The surface this binder covered on its target, a heme-binding protein from Alcaligenaceae, was mostly helical, with leucines, alanines and a tryptophan set among polar side chains. The binder was a 73-residue minibinder. All the structures and outcomes here were computed, so each verdict reflects a predicted interface and none rests on a measured affinity.

Target sequence: MTVLLTDSLSQALGQWLVQQARADGLAPVCIALSHPDGVLHYFLRMDGAPVRTVAIAQAKAYSSARFGTSTLALQERLHRESLLLSDFMDPNLCALPGGIPLELGSTLIGAVGISGRTLAEDHALALQANTFLQQYTD

Starting binder: SQEEIKKRFEKALSEIKELYEKAVSEGANEEIQAVLRSGIRLFDKIAKKGEFTKENLLLAQSFLKAMTKLVNQ

A model of the two together, with the target as the first chain:
């Protein structure tokens, strides 16, 4: 099995996201990267990120990987279809904005989860991950 | 070309703002509106600092693409 979100790529992406988070002057975050099956591959907690955000960041990455959509899109779907998240029978799911599928070209390689700010700010930062991937050449 | 990157960034930012106005007028999900506001704050800050780089242009264009999909679904 070919792993496209390698440990090297994950470390580079995680470091880049920390740099973006420090540059914008907003609250510190946790950053989780998961493979497409939802398994955690990389995690970083910035100094000052609240303890509760550790699990939340991981759940956002997990959910985005498992659904292949952002957690914001998942939340919108729940509202549109009158579903509860518990209807999917998976207690690890999270529909809080801040989870984004990671793509290399058209290929899903995993997902990122960000937690530590407002939900909107978490999501906006997470969206930046794919910009890094668009520039990545190996 | 530095001037070309600036022009394309400003165009992308203008389109993001138009998308926000559409989302508000159509009563889109409050979280979608909030994400658009957060993105606009970021890109306005980039523009005020004059940081018109290829990286920042791709960021704005990628943000616009992702949010357009959500607003238009």
């Amino acid at each position: 099995m070919t792993v496209l979100l390698t440990d090297s790529l994950s470390q580079a992406l995680g470091q880049w996201l920390v740099q973006q988070a420090r540059a914008d002057g907003l609250a510190p975050v946790c950053i989780a990267l998961s493979h497409p099956d939802g398994v955690l591959h990389y995690f970083l907690r910035m100094d000052g990120a609240p303890v509760r955000t550790v699990a939340i960041a991981q759940a956002k990455a997990y959910s985005s990987a498992r659904f292949g959509t952002s957690t914001l899109a998942l939340q919108e779907r729940l509202h549109r279809e009158s579903l509860l998240l518990s209807d999917f029978m998976d207690p690890n799911l999270c529909a809080l904005p801040g989870g984004i599928p990671l793509e290399l070209g058209s290929t899903l390689i995993g997902a990122v989860g960000i937690s530590g700010r407002t939900l909107a700010e978490d999501h906006a930062l997470a969206l930046q991950a794919n910009t890094f991937l668009q520039q990545y050449t190996d | 070309s530095q001037e070309e990157i600036k022009k394309r960034f400003e165009k992308a930012l203008s389109e993001i703002k138009e998308l926000y106005e559409k989302a508000v007028s159509e009563g889109a999900n409050e979280e979608i509106q909030a994400v658009l506001r957060s993105g606009i704050r970021l890109f306005d800050k980039i523009a005020k600092k004059g940081e018109f780089t290829k990286e920042n242009l791709l960021l704005a264009q990628s943000f616009l693409k992702a949010m357009t999909k959500l607003v238009n679904q």

In the starting model, the binder's helix 2 laid Glu31, Ile32, Val35 and Ser38 across a patch that included target Leu72, Gln75, Ala120 and His123. Along binder helix 3, Glu55 met target Trp16, while Leu58, Leu59, Ser62 and Phe63 followed the target helix from Leu127 to Gln135. Binder Leu70 rested on target Leu72 and Ala73. Each variant was built on the best design so far and compared with it.

The first variant made two swaps in binder helix 3, Glu55→Ser and Leu70→Val, which were predicted to weaken binding greatly. No reliable pose emerged. Glu55 had both hydrogen-bonded to target Trp16 and lain against it, and Leu70 had covered target Leu72 and Ala73. Both replacements were shorter and may have fallen out of reach, though their effects could not be separated. The starting design stayed.

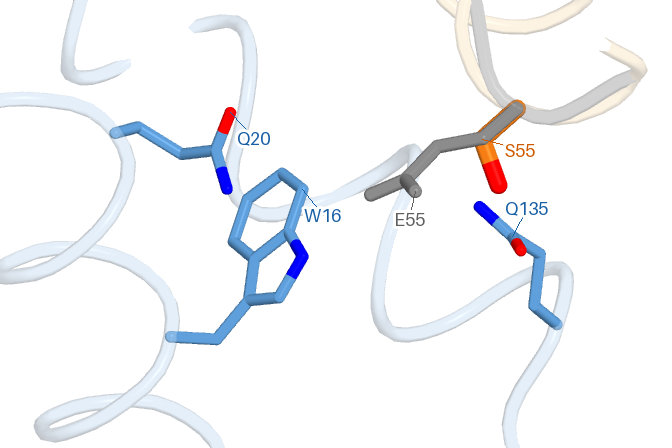
Glu55→Ser is overlaid on the earlier design's pose near target Trp16, Gln20 and Gln135, with the old side chain gray, the new one orange and target residues blue. Each close-up shows one of several predicted models, with close polar atoms joined by dashes; only those that persist from model to model count as bonds in the text.

Put simply, Asn29→His with Val35→Ile made the modelled binder stick far less tightly. Asn29, in a loop, had only grazed target Gln75 and Glu76, whereas Val35 had nestled among target Leu72, Ala120 and His123. The variant could not be placed with confidence. Isoleucine's extra carbon may have crowded a snug site, but the histidine could also have been responsible. Neither was kept.

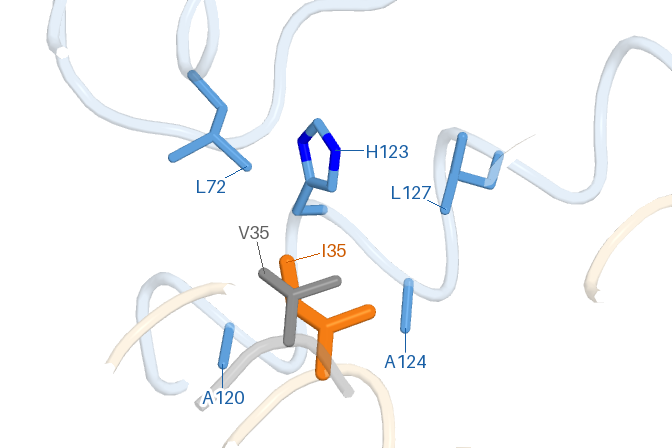
Val35→Ile is shown with target Leu72, Ala120, His123, Ala124 and Leu127.

The Asn29→Ser variant was set against the starting design, and its predicted binding was far superior. Serine turned the loop's glancing contact into a hydrogen bond with target Glu76, plausibly because its short side chain put a hydroxyl at a suitable distance from the carboxylate. Nearby, binder Glu31 left target Pro97 and came close to the like charge of Glu76, and binder Val35 lost touch with target Leu72. Despite those apparent costs, this became the best design so far.

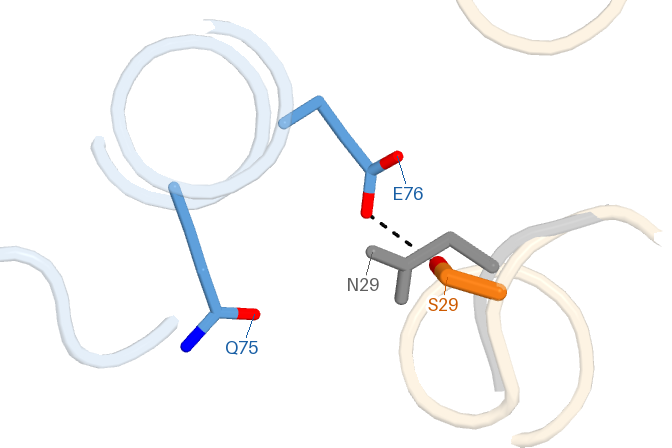
Asn29→Ser is shown beside target Gln75 and Glu76.

With Ile32→Met, the modelled complex seemed much more loosely bound. Ile32, on helix 2, had been pressed against target Leu72 and Glu76, and the methionine version found no dependable pose. Both residues are hydrophobic, so I would infer that shape mattered here, with a compact, branched side chain fitting better than a long, flexible one. Ile32 was retained.

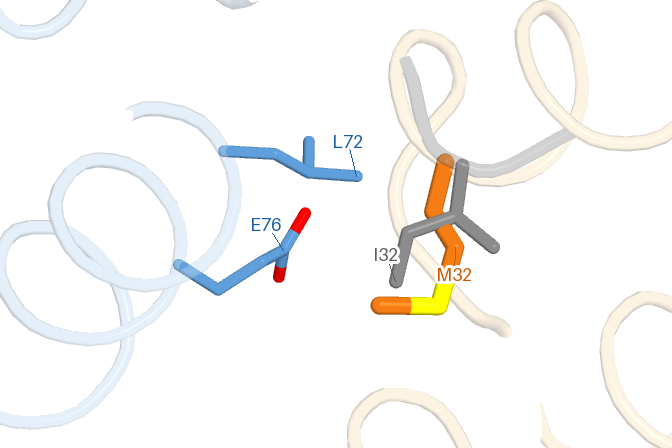
Ile32→Met is shown with target Leu72 and Glu76.

Variant Arg41→Val behaved in the prediction as a compromised binder and was dropped. Arg41, further along helix 2, had just brushed target Glu121, and valine made no consistent contact with the target. Opposite charges attract even without close packing, so the arginine may have contributed more than its light touch suggested.

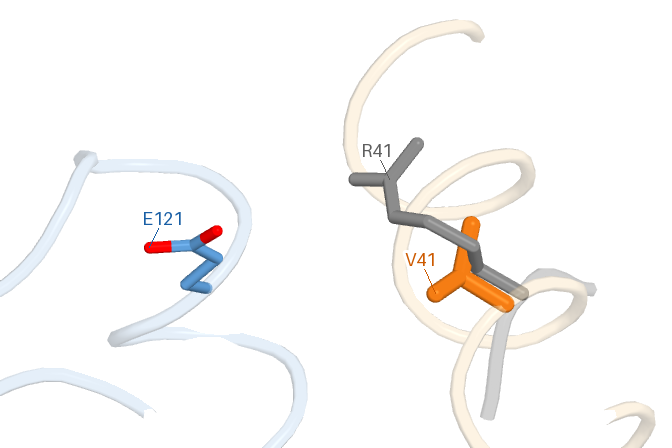
Arg41→Val is shown near target Glu121.

On binder helix 3, Leu59→Gln was predicted to weaken binding sharply. Leucine had lain against target Gln128 and Thr131. Glutamine kept both neighbours and even added a hydrogen bond to Gln128, so the contacts alone did not explain the drop. One possibility is that the bond failed to repay the cost of stripping water from an amide in a spot suited to a nonpolar group. Leu59 stayed.

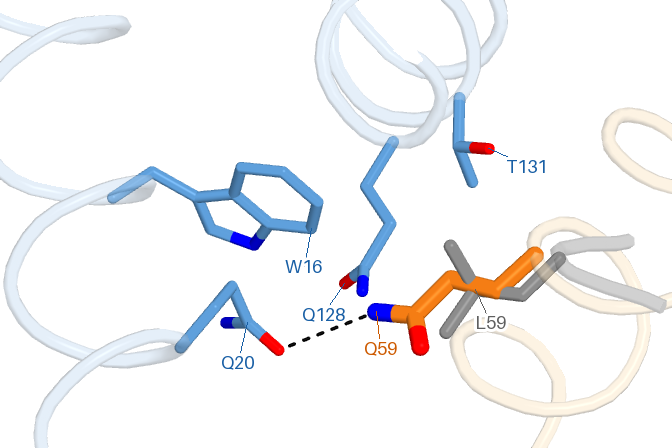
Leu59→Gln is shown with target Trp16, Gln20, Gln128 and Thr131.

Ser62→Asp made the binder stick more tightly in the model. This helix 3 position traded a hydrogen bond with target Gln134 for one with Thr131, and binder Glu55 picked up a hydrogen bond to target Gln135. A carboxylate is a good acceptor for a threonine hydroxyl, which may account for part of the gain. Asp62 joined Ser29 in the best design so far.

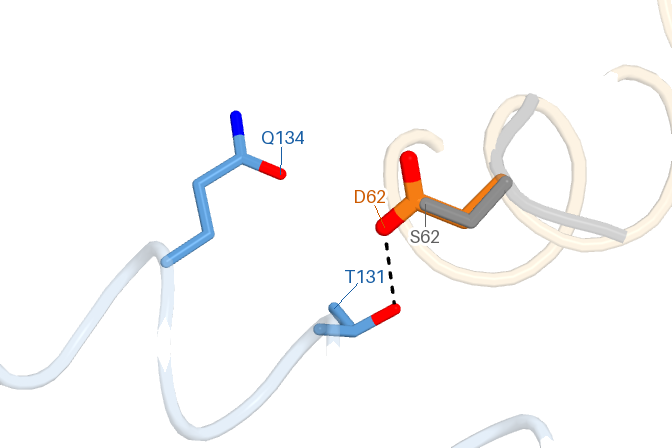
Ser62→Asp is shown with target Thr131 and Gln134.

When Ile32→Ser plus Met67→Lys was compared with that design, its computed binding was far inferior. Ile32 had covered target Leu72 and Glu76, while Met67 on helix 3 had lightly touched target Leu72 and Leu127. The variant had no trustworthy pose. Each swap put a polar group where a hydrophobic one had faced leucine, so either could have done the damage, and both were discarded.

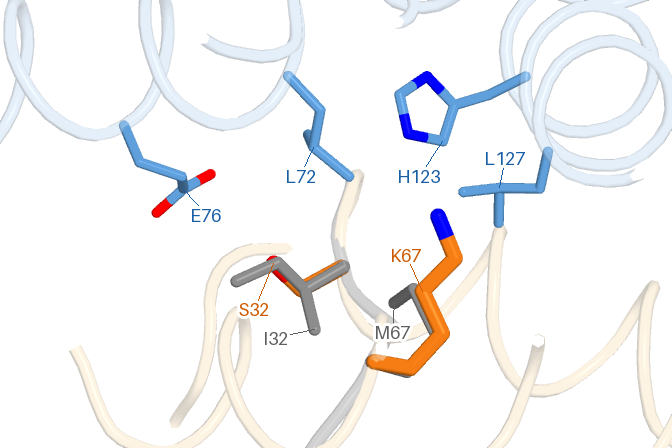
Ile32→Ser and Met67→Lys are overlaid on the earlier design's pose, with target Leu72, Glu76, His123 and Leu127.

With Ser38→Val, the predicted complex looked far looser. Ser38 had sat against target Ala120, and with valine there the binder's placement became uncertain. Valine branches at its beta carbon, which puts bulk right beside the helix backbone, and that may have been awkward where the two proteins approached closely. The swap was not carried forward.

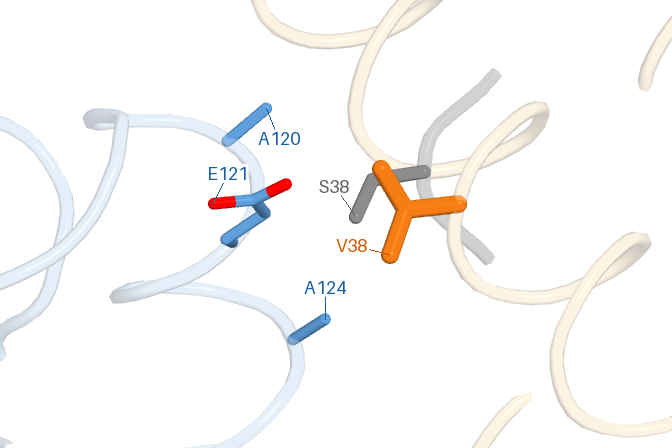
Ser38→Val is shown with target Ala120, Glu121 and Ala124.

Variant Leu70→Phe was modelled as a severely compromised binder. Leucine had fitted against target Leu72 and Ala73, whereas phenylalanine gave no convincing arrangement. The rigid ring may have been too large for the site. The earlier valine at this position was also consistent with a preference for leucine, although it had come with another swap. Leu70 remained.

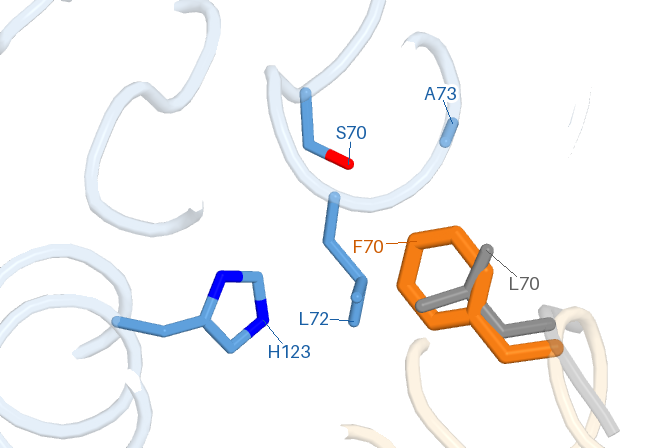
Leu70→Phe is shown with target Ser70, Leu72, Ala73 and His123.

Made together on binder helices 2 and 3, Ser38→Tyr and Glu55→Leu were predicted to strengthen binding. Where serine had met target Ala120, tyrosine reached Leu26, Glu121 and Ala124. Leu55 stayed against target Trp16 but gave up glutamate's hydrogen bonds and its contact with Gln135. Elsewhere, binder Ala66 settled onto target Leu127, and binder Lys45 lost a hydrogen bond to the backbone of target Asp24.

Tyrosine carries its bulk further from the backbone than valine does, which could explain why it was accommodated, and leucine is a natural partner for a tryptophan ring. Neither swap was tested alone, so the credit belonged to the pair, and both entered the best design so far.

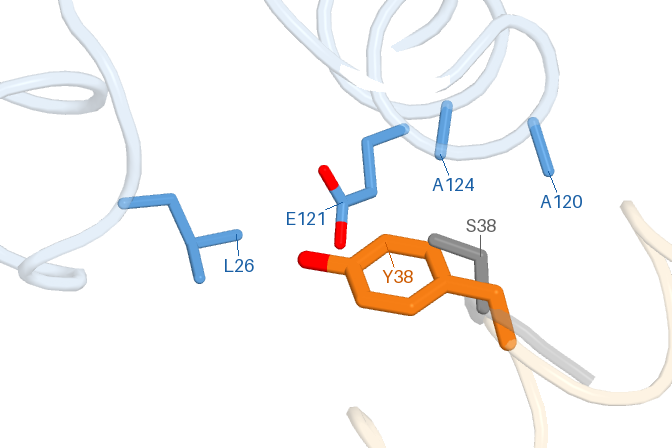
Ser38→Tyr is shown with target Leu26, Ala120, Glu121 and Ala124.

In short, Glu31→Tyr with Leu59→Gln made the modelled binder stick less tightly. Glu31 had touched target Gln75 while sitting near the negative Glu76. Tyrosine removed that like-charge pairing and spread over target Leu72, Gln75, Pro97 and Leu119. Meanwhile, Gln59 held on to target Gln128 but lost Thr131. Glutamine was the likelier culprit, having already fared badly alone. The drop was smaller this time, but the parent design differed, so any benefit from tyrosine remained unproven. Neither swap was kept.

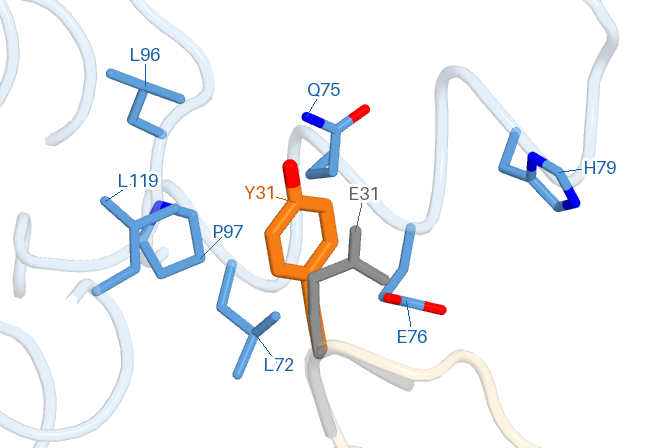
Glu31→Tyr is shown among target residues including Leu72, Gln75, Glu76, Pro97 and Leu119.

Set against the best design so far, Val35→Tyr was far inferior in predicted binding. Valine had been tucked against target Ala120 and His123, and the tyrosine variant could not be positioned reliably. The simplest reading was a lack of room, even though the same ring had been accommodated a helical turn away at binder position 38. Val35 stayed.

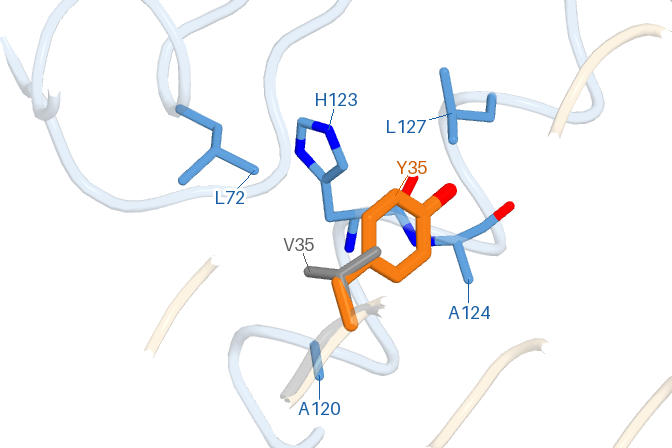
Val35→Tyr is overlaid on the earlier design's pose, with target Leu72, Ala120, His123, Ala124 and Leu127.

With Ala34→Ile and Leu59→Asn, the computed complex seemed much more weakly held, and the pair was set aside. Ala34 on helix 2 had only skimmed target Ala120, and Leu59 had rested on target Gln128 and Thr131. No clear pose was available to inspect. A short amide at position 59 would fit the trouble seen with glutamine, but added bulk at position 34 could have contributed too.

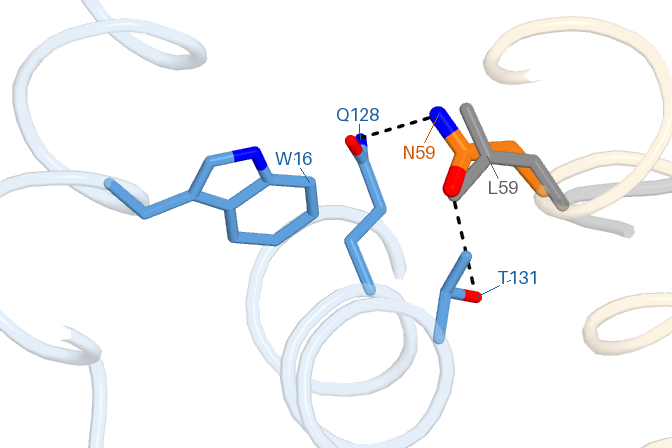
Leu59→Asn is shown with target Trp16, Gln128 and Thr131.

Variant Leu55→Ile behaved in the prediction as roughly equivalent to the best design so far. Leucine had leaned on target Trp16, and isoleucine leaned on target Gln135 instead. This part of the interface apparently offered a hydrophobic side chain of that size more than one place to rest. With no clear gain, Leu55 was retained.

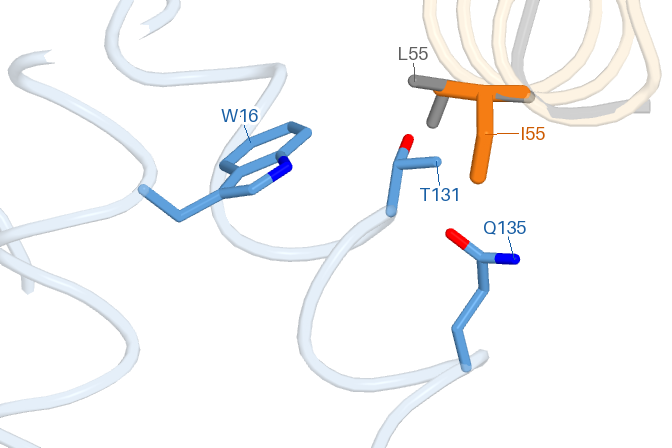
Leu55→Ile is shown with target Trp16, Thr131 and Gln135.

Further along binder helix 3, Met67→Tyr was predicted to weaken binding drastically and was not adopted. Methionine had made only faint contact with target Leu72 and Leu127, yet replacing it left no credible pose. Such light contacts did not explain so large an effect. A flexible chain may have fitted a confined space that a stiff, polar-tipped ring could not, or it may have supported the binder's own fold.

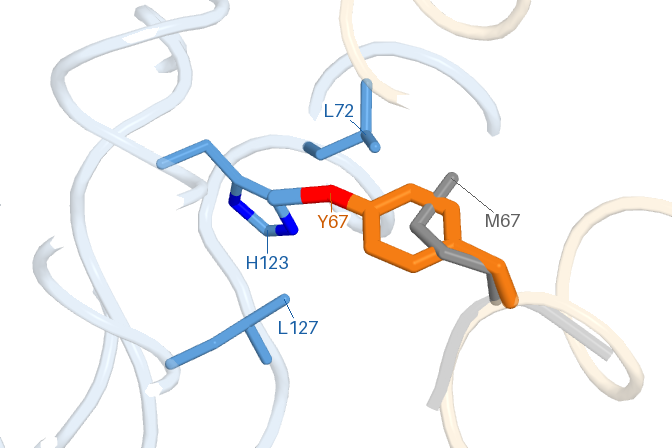
Met67→Tyr is shown with target Leu72, His123 and Leu127.

Leu55→Ser left the binder sticking less tightly in the model. The packing against target Trp16 disappeared, and serine scarcely reached target Thr131 and Gln135. Taken with the isoleucine result, this suggested that position 55 needed enough side chain to rest against the target, while its exact shape mattered less. Leucine stayed.

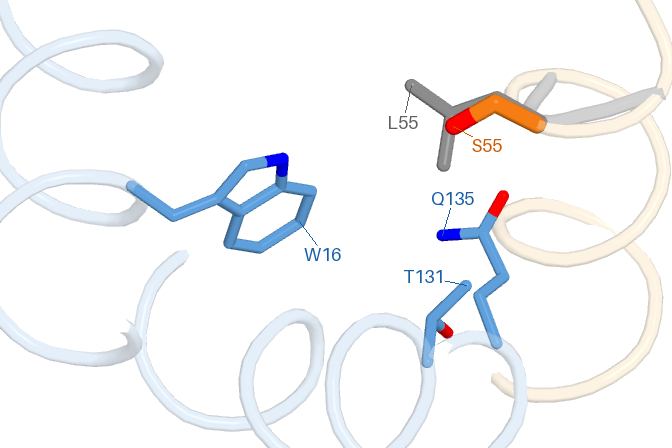
Leu55→Ser is shown with target Trp16, Thr131 and Gln135.

The variant combining Ala34→Leu and Asp62→Gln was compared with the best design so far, and its predicted binding was much poorer. Leu34 merely grazed target Ala120, as alanine had. Gln62 hydrogen-bonded to target Gln134 in place of Thr131, and binder Ala66 came away from target Leu127. The switch of partner reversed the one seen when aspartate was introduced, which hinted that Thr131 was the more useful contact. The leucine could not be cleared of blame, however, and neither swap was kept.

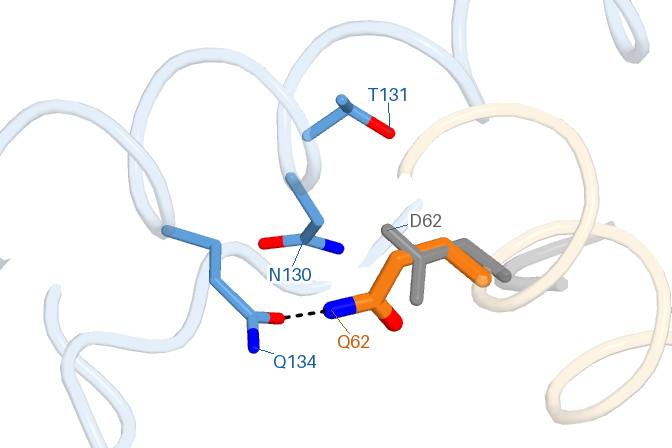
Asp62→Gln is shown with target Asn130, Thr131 and Gln134.

The best design overall therefore carried Asn29→Ser, Ser38→Tyr, Glu55→Leu and Ser62→Asp. Its predicted binding was far better than that of the starting design, and its interface was modelled with confidence.

Final binder: SQEEIKKRFEKALSEIKELYEKAVSEGASEEIQAVLRYGIRLFDKIAKKGEFTKLNLLLAQDFLKAMTKLVNQ

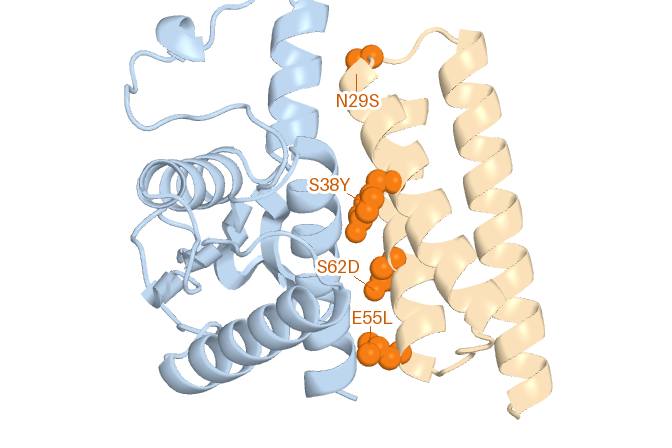
The whole final complex is shown with the target pale blue, the binder pale orange and the side chains that differ from the start as orange spheres.

For this target, the predictions favored a closely fitted hydrophobic centre. That meant binder Ile32 and Leu70 on target Leu72, a small Val35 against target Ala120 and His123, a nonpolar Leu59 on target Gln128 and Thr131, and a flexible Met67 near target Leu72 and Leu127. Binder Phe63 and Ala66 also covered target Leu127, and binder Leu58 met target Gln135, though those positions were never varied.

Around that centre, the predictions favored short hydrogen-bonding side chains, with Ser29 facing target Glu76 and Asp62 facing target Thr131, along with a positive Arg41 near target Glu121. They also favored Tyr38, reaching target Leu26, Glu121 and Ala124, in combination with Leu55 beside target Trp16. Isoleucine served about as well at position 55.

The binder changes they argued against were aromatic rings at 35, 67 and 70, methionine at 32, valine at 38 or 41, an amide at 59 and serine at 55. Larger residues at 34 were suspect too, but appeared only in paired swaps. At position 59, even a new hydrogen bond was no substitute in the predictions for the original leucine.